Q: The target is the Na+-translocating membrane potential-generating system MpsC domain-containing protein from the Terrabacteria group.

Target sequence: MGDSKRGRELQFANLVRSYRKNHIGKGPEKIKITFSGNWAIAHMSGNLSPVERFIASSEQGRMMIWQARTHMIKELYSQTRPKEMEELVGAKFVQLFTDINVEKDETVSVFVFDRPIDGSDTMHTI

Starting nanobody, numbered sequentially: EVQLVESGGGLVQPGGSLTLSCAASGSSSRMLLAAWYRQAPGKKRELVAGILSDGSFTYMDSVKGRFTISRDNAKNSVYLQMNSLRAEDTAVYYCAAAMRGPNNYDYWGQGTLVTVSS

In silico complex, binder last:
Amino acid sequence: MGDSKRGRELQFANLVRSYRKNHIGKGPEKIKITFSGNWAIAHMSGNLSPVERFIASSEQGRMMIWQARTHMIKELYSQTRPKEMEELVGAKFVQLFTDINVEKDETVSVFVFDRPIDGSDTMHTI
Amino acid sequence: EVQLVESGGGLVQPGGSLTLSCAASGSSSRMLLAAWYRQAPGKKRELVAGILSDGSFTYMDSVKGRFTISRDNAKNSVYLQMNSLRAEDTAVYYCAAAMRGPNNYDYWGQGTLVTVSS
């Protein structure tokens, strides 16, 4: 498995992609995960479907897509605990911060856990 | 096969009302997002109204106060109540939705004609 942090980041990316496909119906075309302390930081692009891109072609439609991709996504993770992500990182999920640039179809999400997931606390367990 | 089917179009006088409906058939999946858009001859398609699975909605400015979008999740249907119709509302009205299907996520209806004329 190479570097355990890097390996877990790649596995976490696959879990995010699968979770979004299963619960929303479409996963991002590109995703990069970085662990930092208690945070898993996801940068995603290519999130929107053709229907969503059409709706987002107007200002009113962009506001609707923004609401769906921020508010509804937060509710999804609060209602359906991401158990596989918790098992992968060895921590309990606390909350999600997320925002999208609808015009560029770029999302940043921060998965907050209840303890460090980046290996910074492993010295304490020896 | 999953299809979106619009109905309720027709000929109406200025100031009149129509209700459009859009039903998803062939799917047990809920519409996560649905929208009405319209296209008049020689014009680009334009978003009229949209609704999310949680019931939140938006409208283009020119239809605010006249049109109401709603949904019935049990029937997997979306409605557009159009009041105080004007000649410039004449167009083919289409629904589009994002929902899971066997081969697709996006669905586009075939359209229903609304003509506002005396």

A: All structures and binding changes here are computed predictions, not measurements.

Q: The first trial makes the replacements A35L and A98W in the binder. A35 in CDR1 rests against target I55, and A98 in CDR3 grazes target V51. In which direction does the pair push binding?

A: Downward, in the prediction, so the starting design remains the template, the best design so far. L35 still meets I55, and W98 reaches target E52, R69 and M72. However, the binder shifts, parting its L33 from target I55 and its L52 from target M72. The added bulk may displace it, though neither replacement is tested alone.

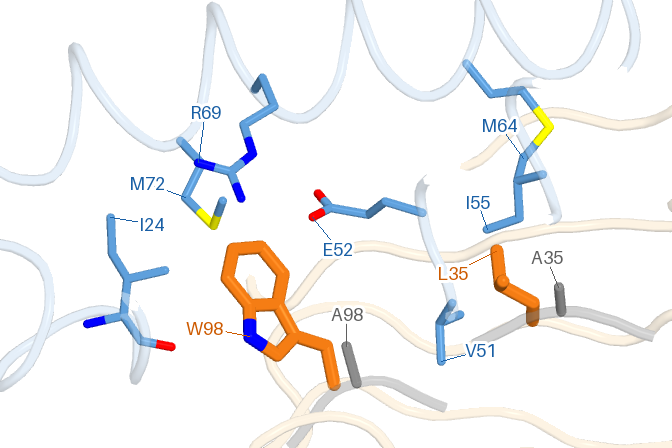
A98W and A35L near target V51, E52, I55, R69 and M72, with old side chains gray, new ones orange and target residues blue. Throughout, dashed lines are the polar contacts of just the one model drawn; a bond that most other predictions lack is treated as absent in the text.

Q: Binder L33 in CDR1 touches target E52, I55 and M64, while Y59 in CDR2 brushes target Q60. Do L33F and Y59R compromise recognition?

A: Yes, predicted recognition is compromised, and the template stays. No reliable binding arrangement emerges, so contacts cannot explain the loss. One possibility is that a rigid ring fits poorly in leucine's space.

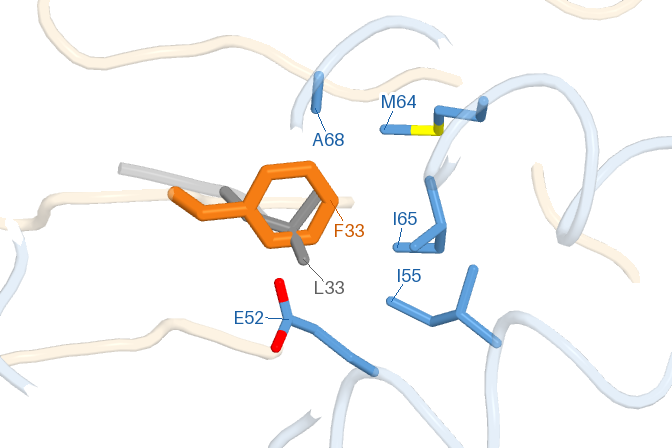
L33F beside target E52, I55, M64, I65 and A68.

Q: Binder I51 in CDR2 hardly meets target M64. D106 in CDR3 touches target P50 and V51 and hydrogen-bonds to S49 and the V51 backbone. Is the variant with I51V and D106Y a poorer binder than the template?

A: Yes, it is predicted to be poorer and is set aside. Its placement is uncertain. Tyrosine probably cannot reproduce the short aspartate's hydrogen bonds, although I51V may contribute.

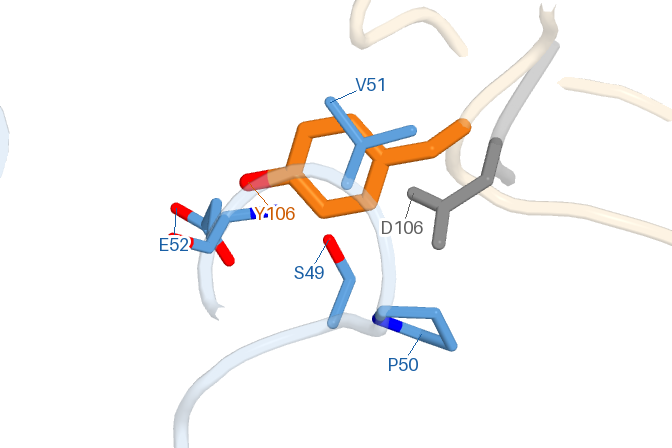
D106Y overlaid on the template's pose, with target S49, P50, V51 and E52.

Q: Binder L52 in CDR2 lies against target M64, A68 and M72. Does the L52R variant bind less well than the template?

A: Yes, far less well in the model, so leucine stays. There is no dependable pose to inspect, but these helical target residues form a nonpolar patch, where burying arginine's charge would probably be costly.

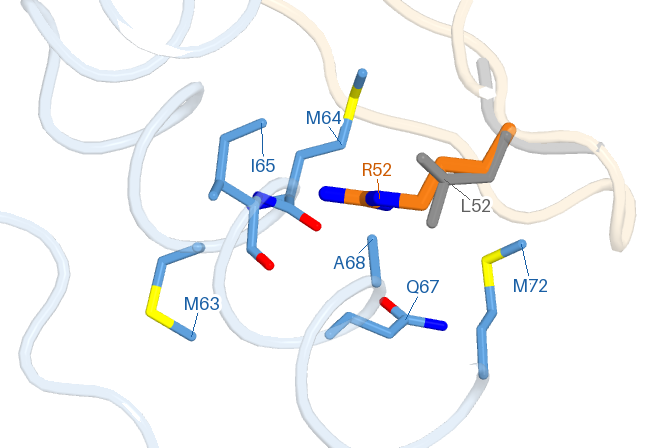
L52R overlaid on the template's pose, near target M64, Q67, A68 and M72.

Q: In the binder's CDR3, A98 just reaches target V51, and R100 touches target N22 and hydrogen-bonds to its backbone. Do A98V and R100Q reduce binding?

A: No, they increase predicted binding, and both enter the template. V98 sits against V51, while Q100 only skims target H23 and L76. Binder T58 gains target Q60, though binder L32, L33 and D106 lose their contacts with target I24, I55 and P50, respectively. Valine plausibly fills a small hydrophobic gap where tryptophan may be too large, but the gain belongs to the pair.

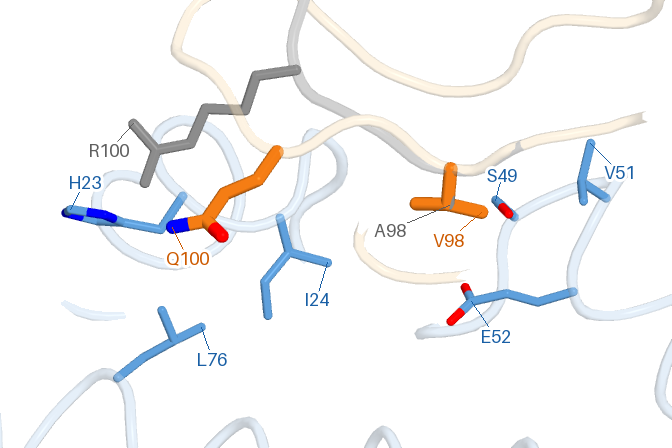
R100Q and A98V near target H23, V51, E52 and L76, with the old binder overlaid on the new pose.

Q: Binder I51 still grazes target M64, and D106 keeps its hydrogen bonds to target S49 and V51. What's the likely effect of I51F with D106L?

A: A large loss in predicted binding, so neither is kept. The model cannot place this variant with confidence. Leucine is close to aspartate in size but its side chain cannot accept hydrogen bonds, which may explain the loss. The larger residue at 51 could also matter.

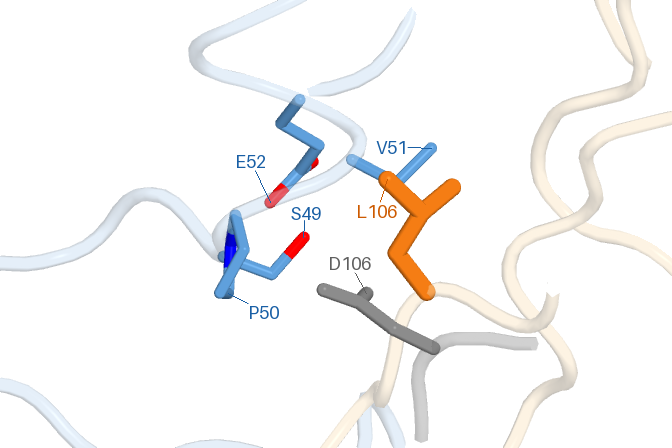
D106L superimposed on the template's pose, beside target S49, P50, V51 and E52.

Q: Binder P102 in CDR3 makes only glancing contact with target K21 and N22. In which direction does P102R push binding?

A: Upward, by prediction, and this variant becomes the template. R102 itself merely brushes K21. Elsewhere, binder L32 and L33 regain target I24 and I55, and binder Q100 hydrogen-bonds to the backbone of target H23. The benefit seems indirect: removing proline's constraint may let the loop settle better.

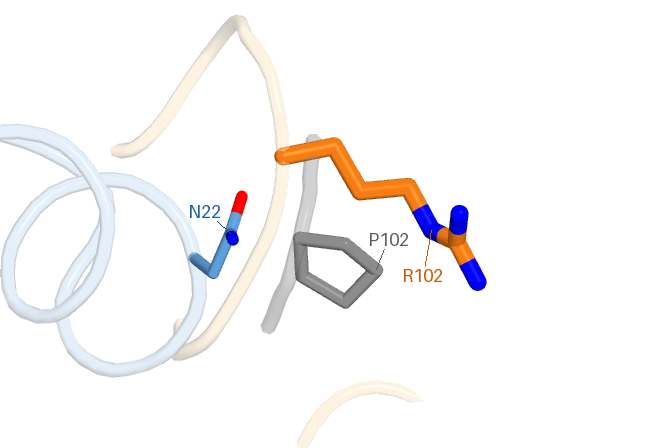
P102R beside target N22.

Q: Binder L32 in CDR1 leans on target I24, while G50 and Y59 in CDR2 lightly touch target M64 and Q60, respectively. Do L32Y, G50R and Y59F compromise recognition?

A: Yes, severely in the prediction, and all three are dropped. No trustworthy pose is available. Arginine beside nonpolar M64 is a plausible cause, but the replacements cannot be separated.

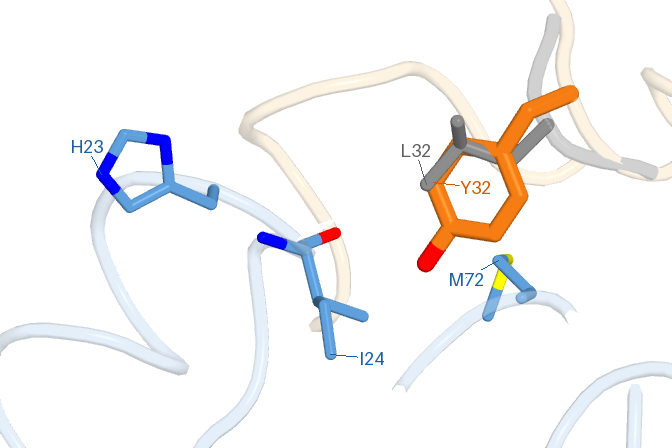
L32Y overlaid on the template's pose, with target H23, I24 and M72.

Q: Binder S53 in CDR2 has no consistent contact with the target. Is the S53F variant a poorer binder than the template?

A: Yes, it is modelled as poorer, so serine stays. F53 meets target H71, and binder Y105 gains contact with target I24 and a hydrogen bond to E52. But binder L32 leaves I24, and the hydrogen bonds from binder S56 to target Q67 and binder Q100 to target H23 disappear. Accommodating the ring apparently costs more than the new contacts return.

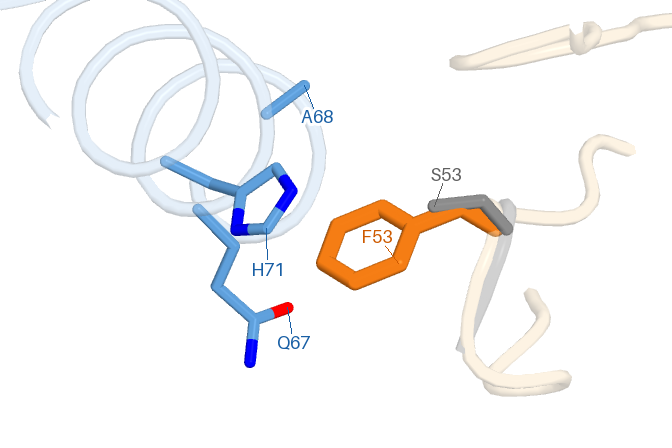
S53F near target Q67, A68 and H71, with the old binder overlaid on the new pose.

Q: Binder D106 rests on target V51 and hydrogen-bonds to its backbone and to S49. Does the variant with D106R alone bind less well?

A: Yes, it is expected to bind far less well, and aspartate is retained. No convincing pose results, but this trial isolates the position. The target's helix begins around P50 and V51, and exposed backbone NH groups at a helix start generally suit a carboxylate. A long, positive arginine probably cannot serve that role.

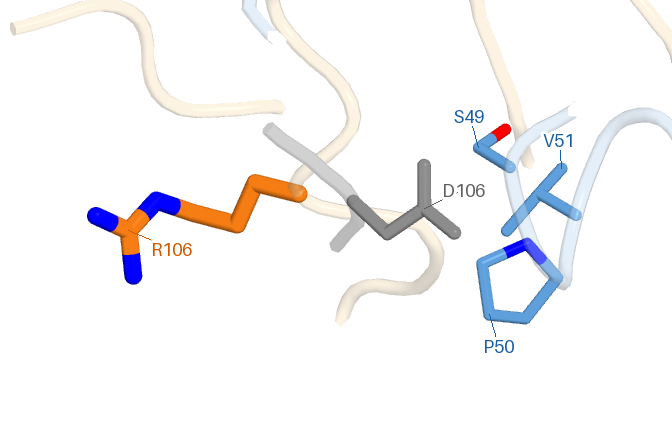
D106R beside target S49, P50 and V51.

Q: Binder D54 in CDR2 skims target Q67, and D106 has the same bonds to target S49 and V51. Do D54S and D106M reduce binding?

A: Yes, computed binding falls sharply, leaving the template unchanged. The variant's contacts are unresolved. Methionine lacks the carboxylate, as does every other replacement tried at 106, which suggests a shared cause. The effect of D54S alone is unknown.

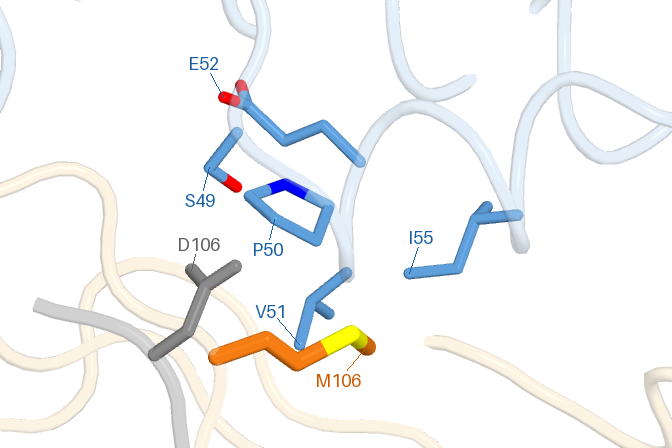
D106M overlaid on the template's pose, near target S49, P50, V51 and E52.

Q: Binder L32 sits against target I24. What's the likely effect of L32F?

A: No real change in predicted binding, so the template keeps leucine. F32 holds I24 and adds target A68 and M72. Binder D54 also gains M72, while binder L33 loses target M64. The position seems to tolerate a larger hydrophobic residue, with gains and losses roughly cancelling.

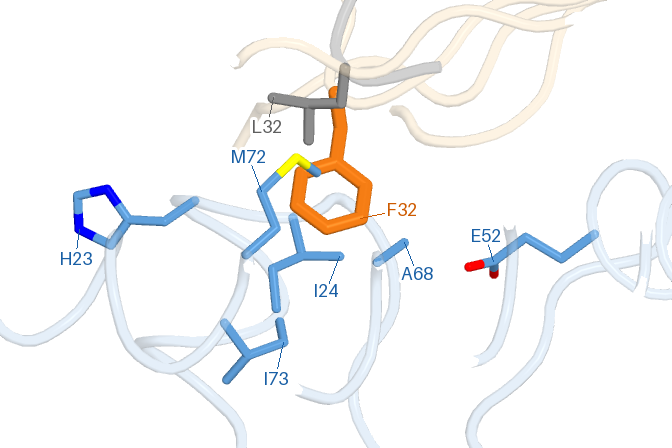
L32F among target H23, I24, A68 and M72.

Q: In the current template, binder L52 contacts target M64, Q67 and A68. In which direction does L52R push binding here?

A: Steeply downward in the model, and it is again discarded without a credible pose. The same result in two backgrounds supports the inference that this largely nonpolar helix face suits leucine better than a long, charged side chain.

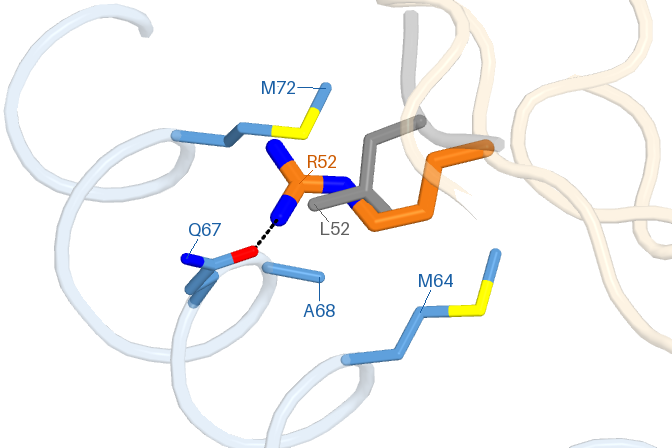
L52R beside target M64, Q67, A68 and M72.

Q: Binder G50 grazes target M64, A96 in CDR3 touches target V51, and R102 brushes target K21. Do G50F, A96I and R102D compromise recognition?

A: No, predicted recognition improves, and all three join the template. F50 lies against target I55, Q60, G61 and M64, I96 meets V51, F54 and I55, and D102 only skims I24 and G25. Binder L47 gains target F54, binder G101 forms a backbone-to-backbone hydrogen bond with target I24, and binder L32 trades I24 for A68. Binder L33 loses target M64, and binder D61 loses its hydrogen bond to target Q60. Filling hydrophobic space around I55 is a likely explanation, though no single replacement can take the credit.

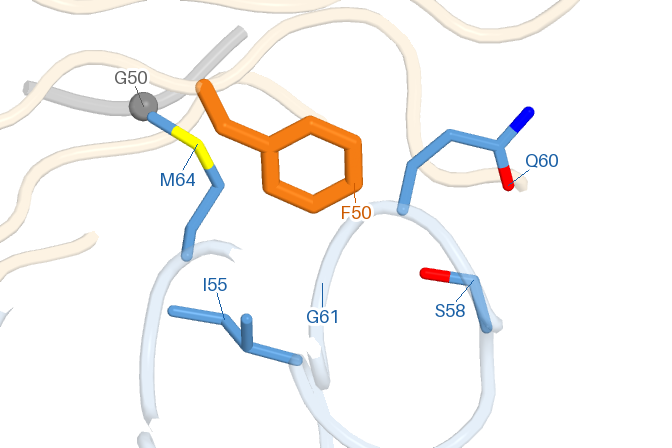
G50F among target I55, S58, Q60, G61 and M64.

Q: Binder L52 now touches target M64 and Q67, I96 meets target V51, F54 and I55, and M99 in CDR3 grazes target I24. Is the variant with L52R, I96A and M99V a poorer binder?

A: Yes, far poorer by prediction, and it is not kept. Its pose is too uncertain to read. L52R could be enough, given its earlier results, and shrinking I96 probably leaves a gap. The part played by M99V is unclear.

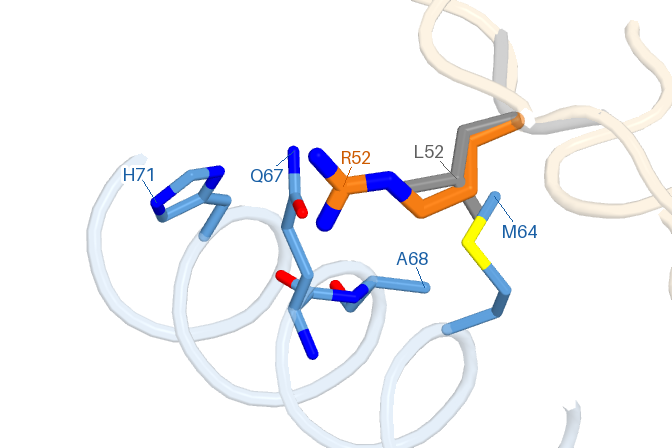
L52R superimposed on the template's pose, with target M64, Q67, A68 and H71.

Q: Binder R30 in CDR1 forms a salt bridge with target E75, and D106 still bonds to target S49 and V51. Does the variant with R30G and D106L bind less well?

A: Yes, modelled binding is much weaker, and the template stands. No reliable complex emerges. Both replacements remove side chains that make polar links, so either or both could be responsible.

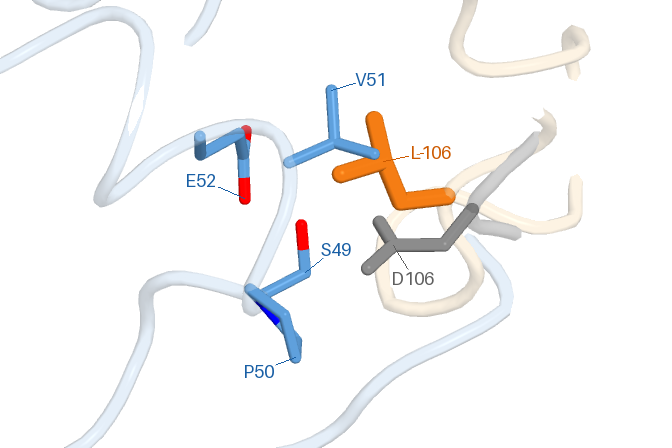
D106L overlaid on the template's pose, near target S49, P50, V51 and E52.

Q: Binder F50 nestles against target I55, Q60, G61 and M64, while F57 in CDR2 hardly reaches M64. Do F50Y and F57M reduce binding?

A: Yes, they greatly reduce predicted binding, and neither is adopted. Y50 touches M64 and hydrogen-bonds to its backbone but loses the other three partners, and M57 makes no lasting contact. Binder L47 gains target M64, but binder L32 loses target A68, and binder L33 and A35 lose target I55. Satisfying the added hydroxyl may pull the ring from its hydrophobic seat, although F57M could share the blame.

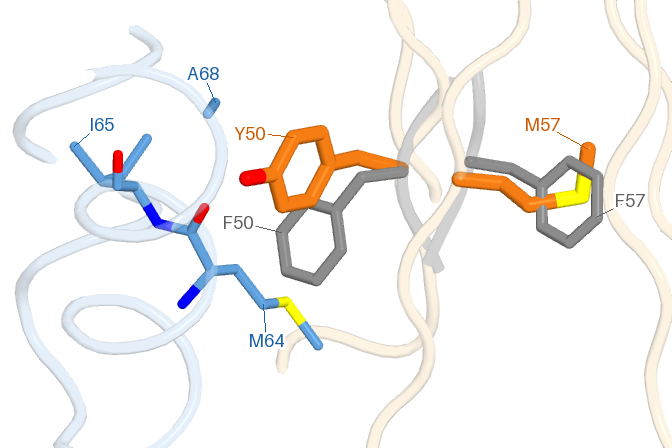
F50Y and F57M near target M64, I65 and A68, with the old binder overlaid on the new pose.

Q: Which design ranks highest overall?

A: The one carrying G50F, A96I, A98V, R100Q and P102D relative to the start. It is predicted to bind far better than the starting design, with a confidently modelled interface.

Its sequence is: EVQLVESGGGLVQPGGSLTLSCAASGSSSRMLLAAWYRQAPGKKRELVAFILSDGSFTYMDSVKGRFTISRDNAKNSVYLQMNSLRAEDTAVYYCIAVMQGDNNYDYWGQGTLVTVSS

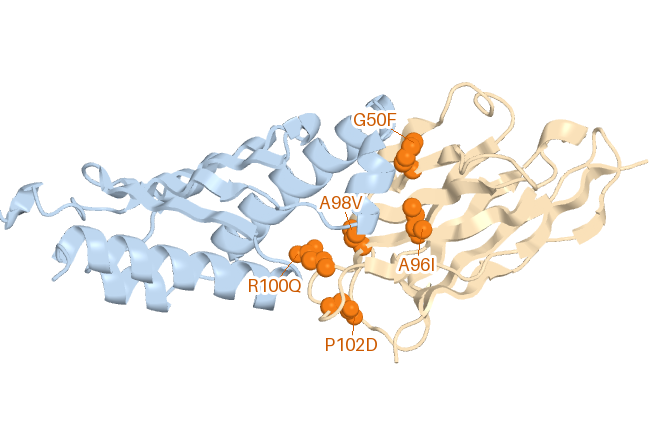
The whole final complex, with the target pale blue, the binder pale orange and side chains that differ from the start as orange spheres.

Q: What does this target want from a binder?

A: The predictions favor hydrophobic cover for the target's helical V51, F54, I55 and M64. Binder L33, A35, F50, L52, I96 and V98 supply it, helped by framework Y37, R45, L47 and W108. The favored combination has phenylalanine at 50, leucine at 52 and medium-sized branched side chains at 96 and 98, while 32 accepts leucine or phenylalanine.

They also favor polar anchors around that patch, above all binder D106, bonded to target S49 and the V51 backbone. In the final model, binder R30 pairs with target E75, binder S56 bonds to target Q67, binder Y105 to target E52 and R69, and binder G101 to the backbone of target I24. Binder position 102 appears to benefit from losing proline, since both charges occur there in improved designs.

The predictions argue most clearly against arginine at binder 52, replacing the aspartate at 106, and phenylalanine at 53. Tyrosine or arginine at 50, phenylalanine at 33, leucine at 35 and tryptophan at 98 also look unfavorable, though each appears only alongside other replacements.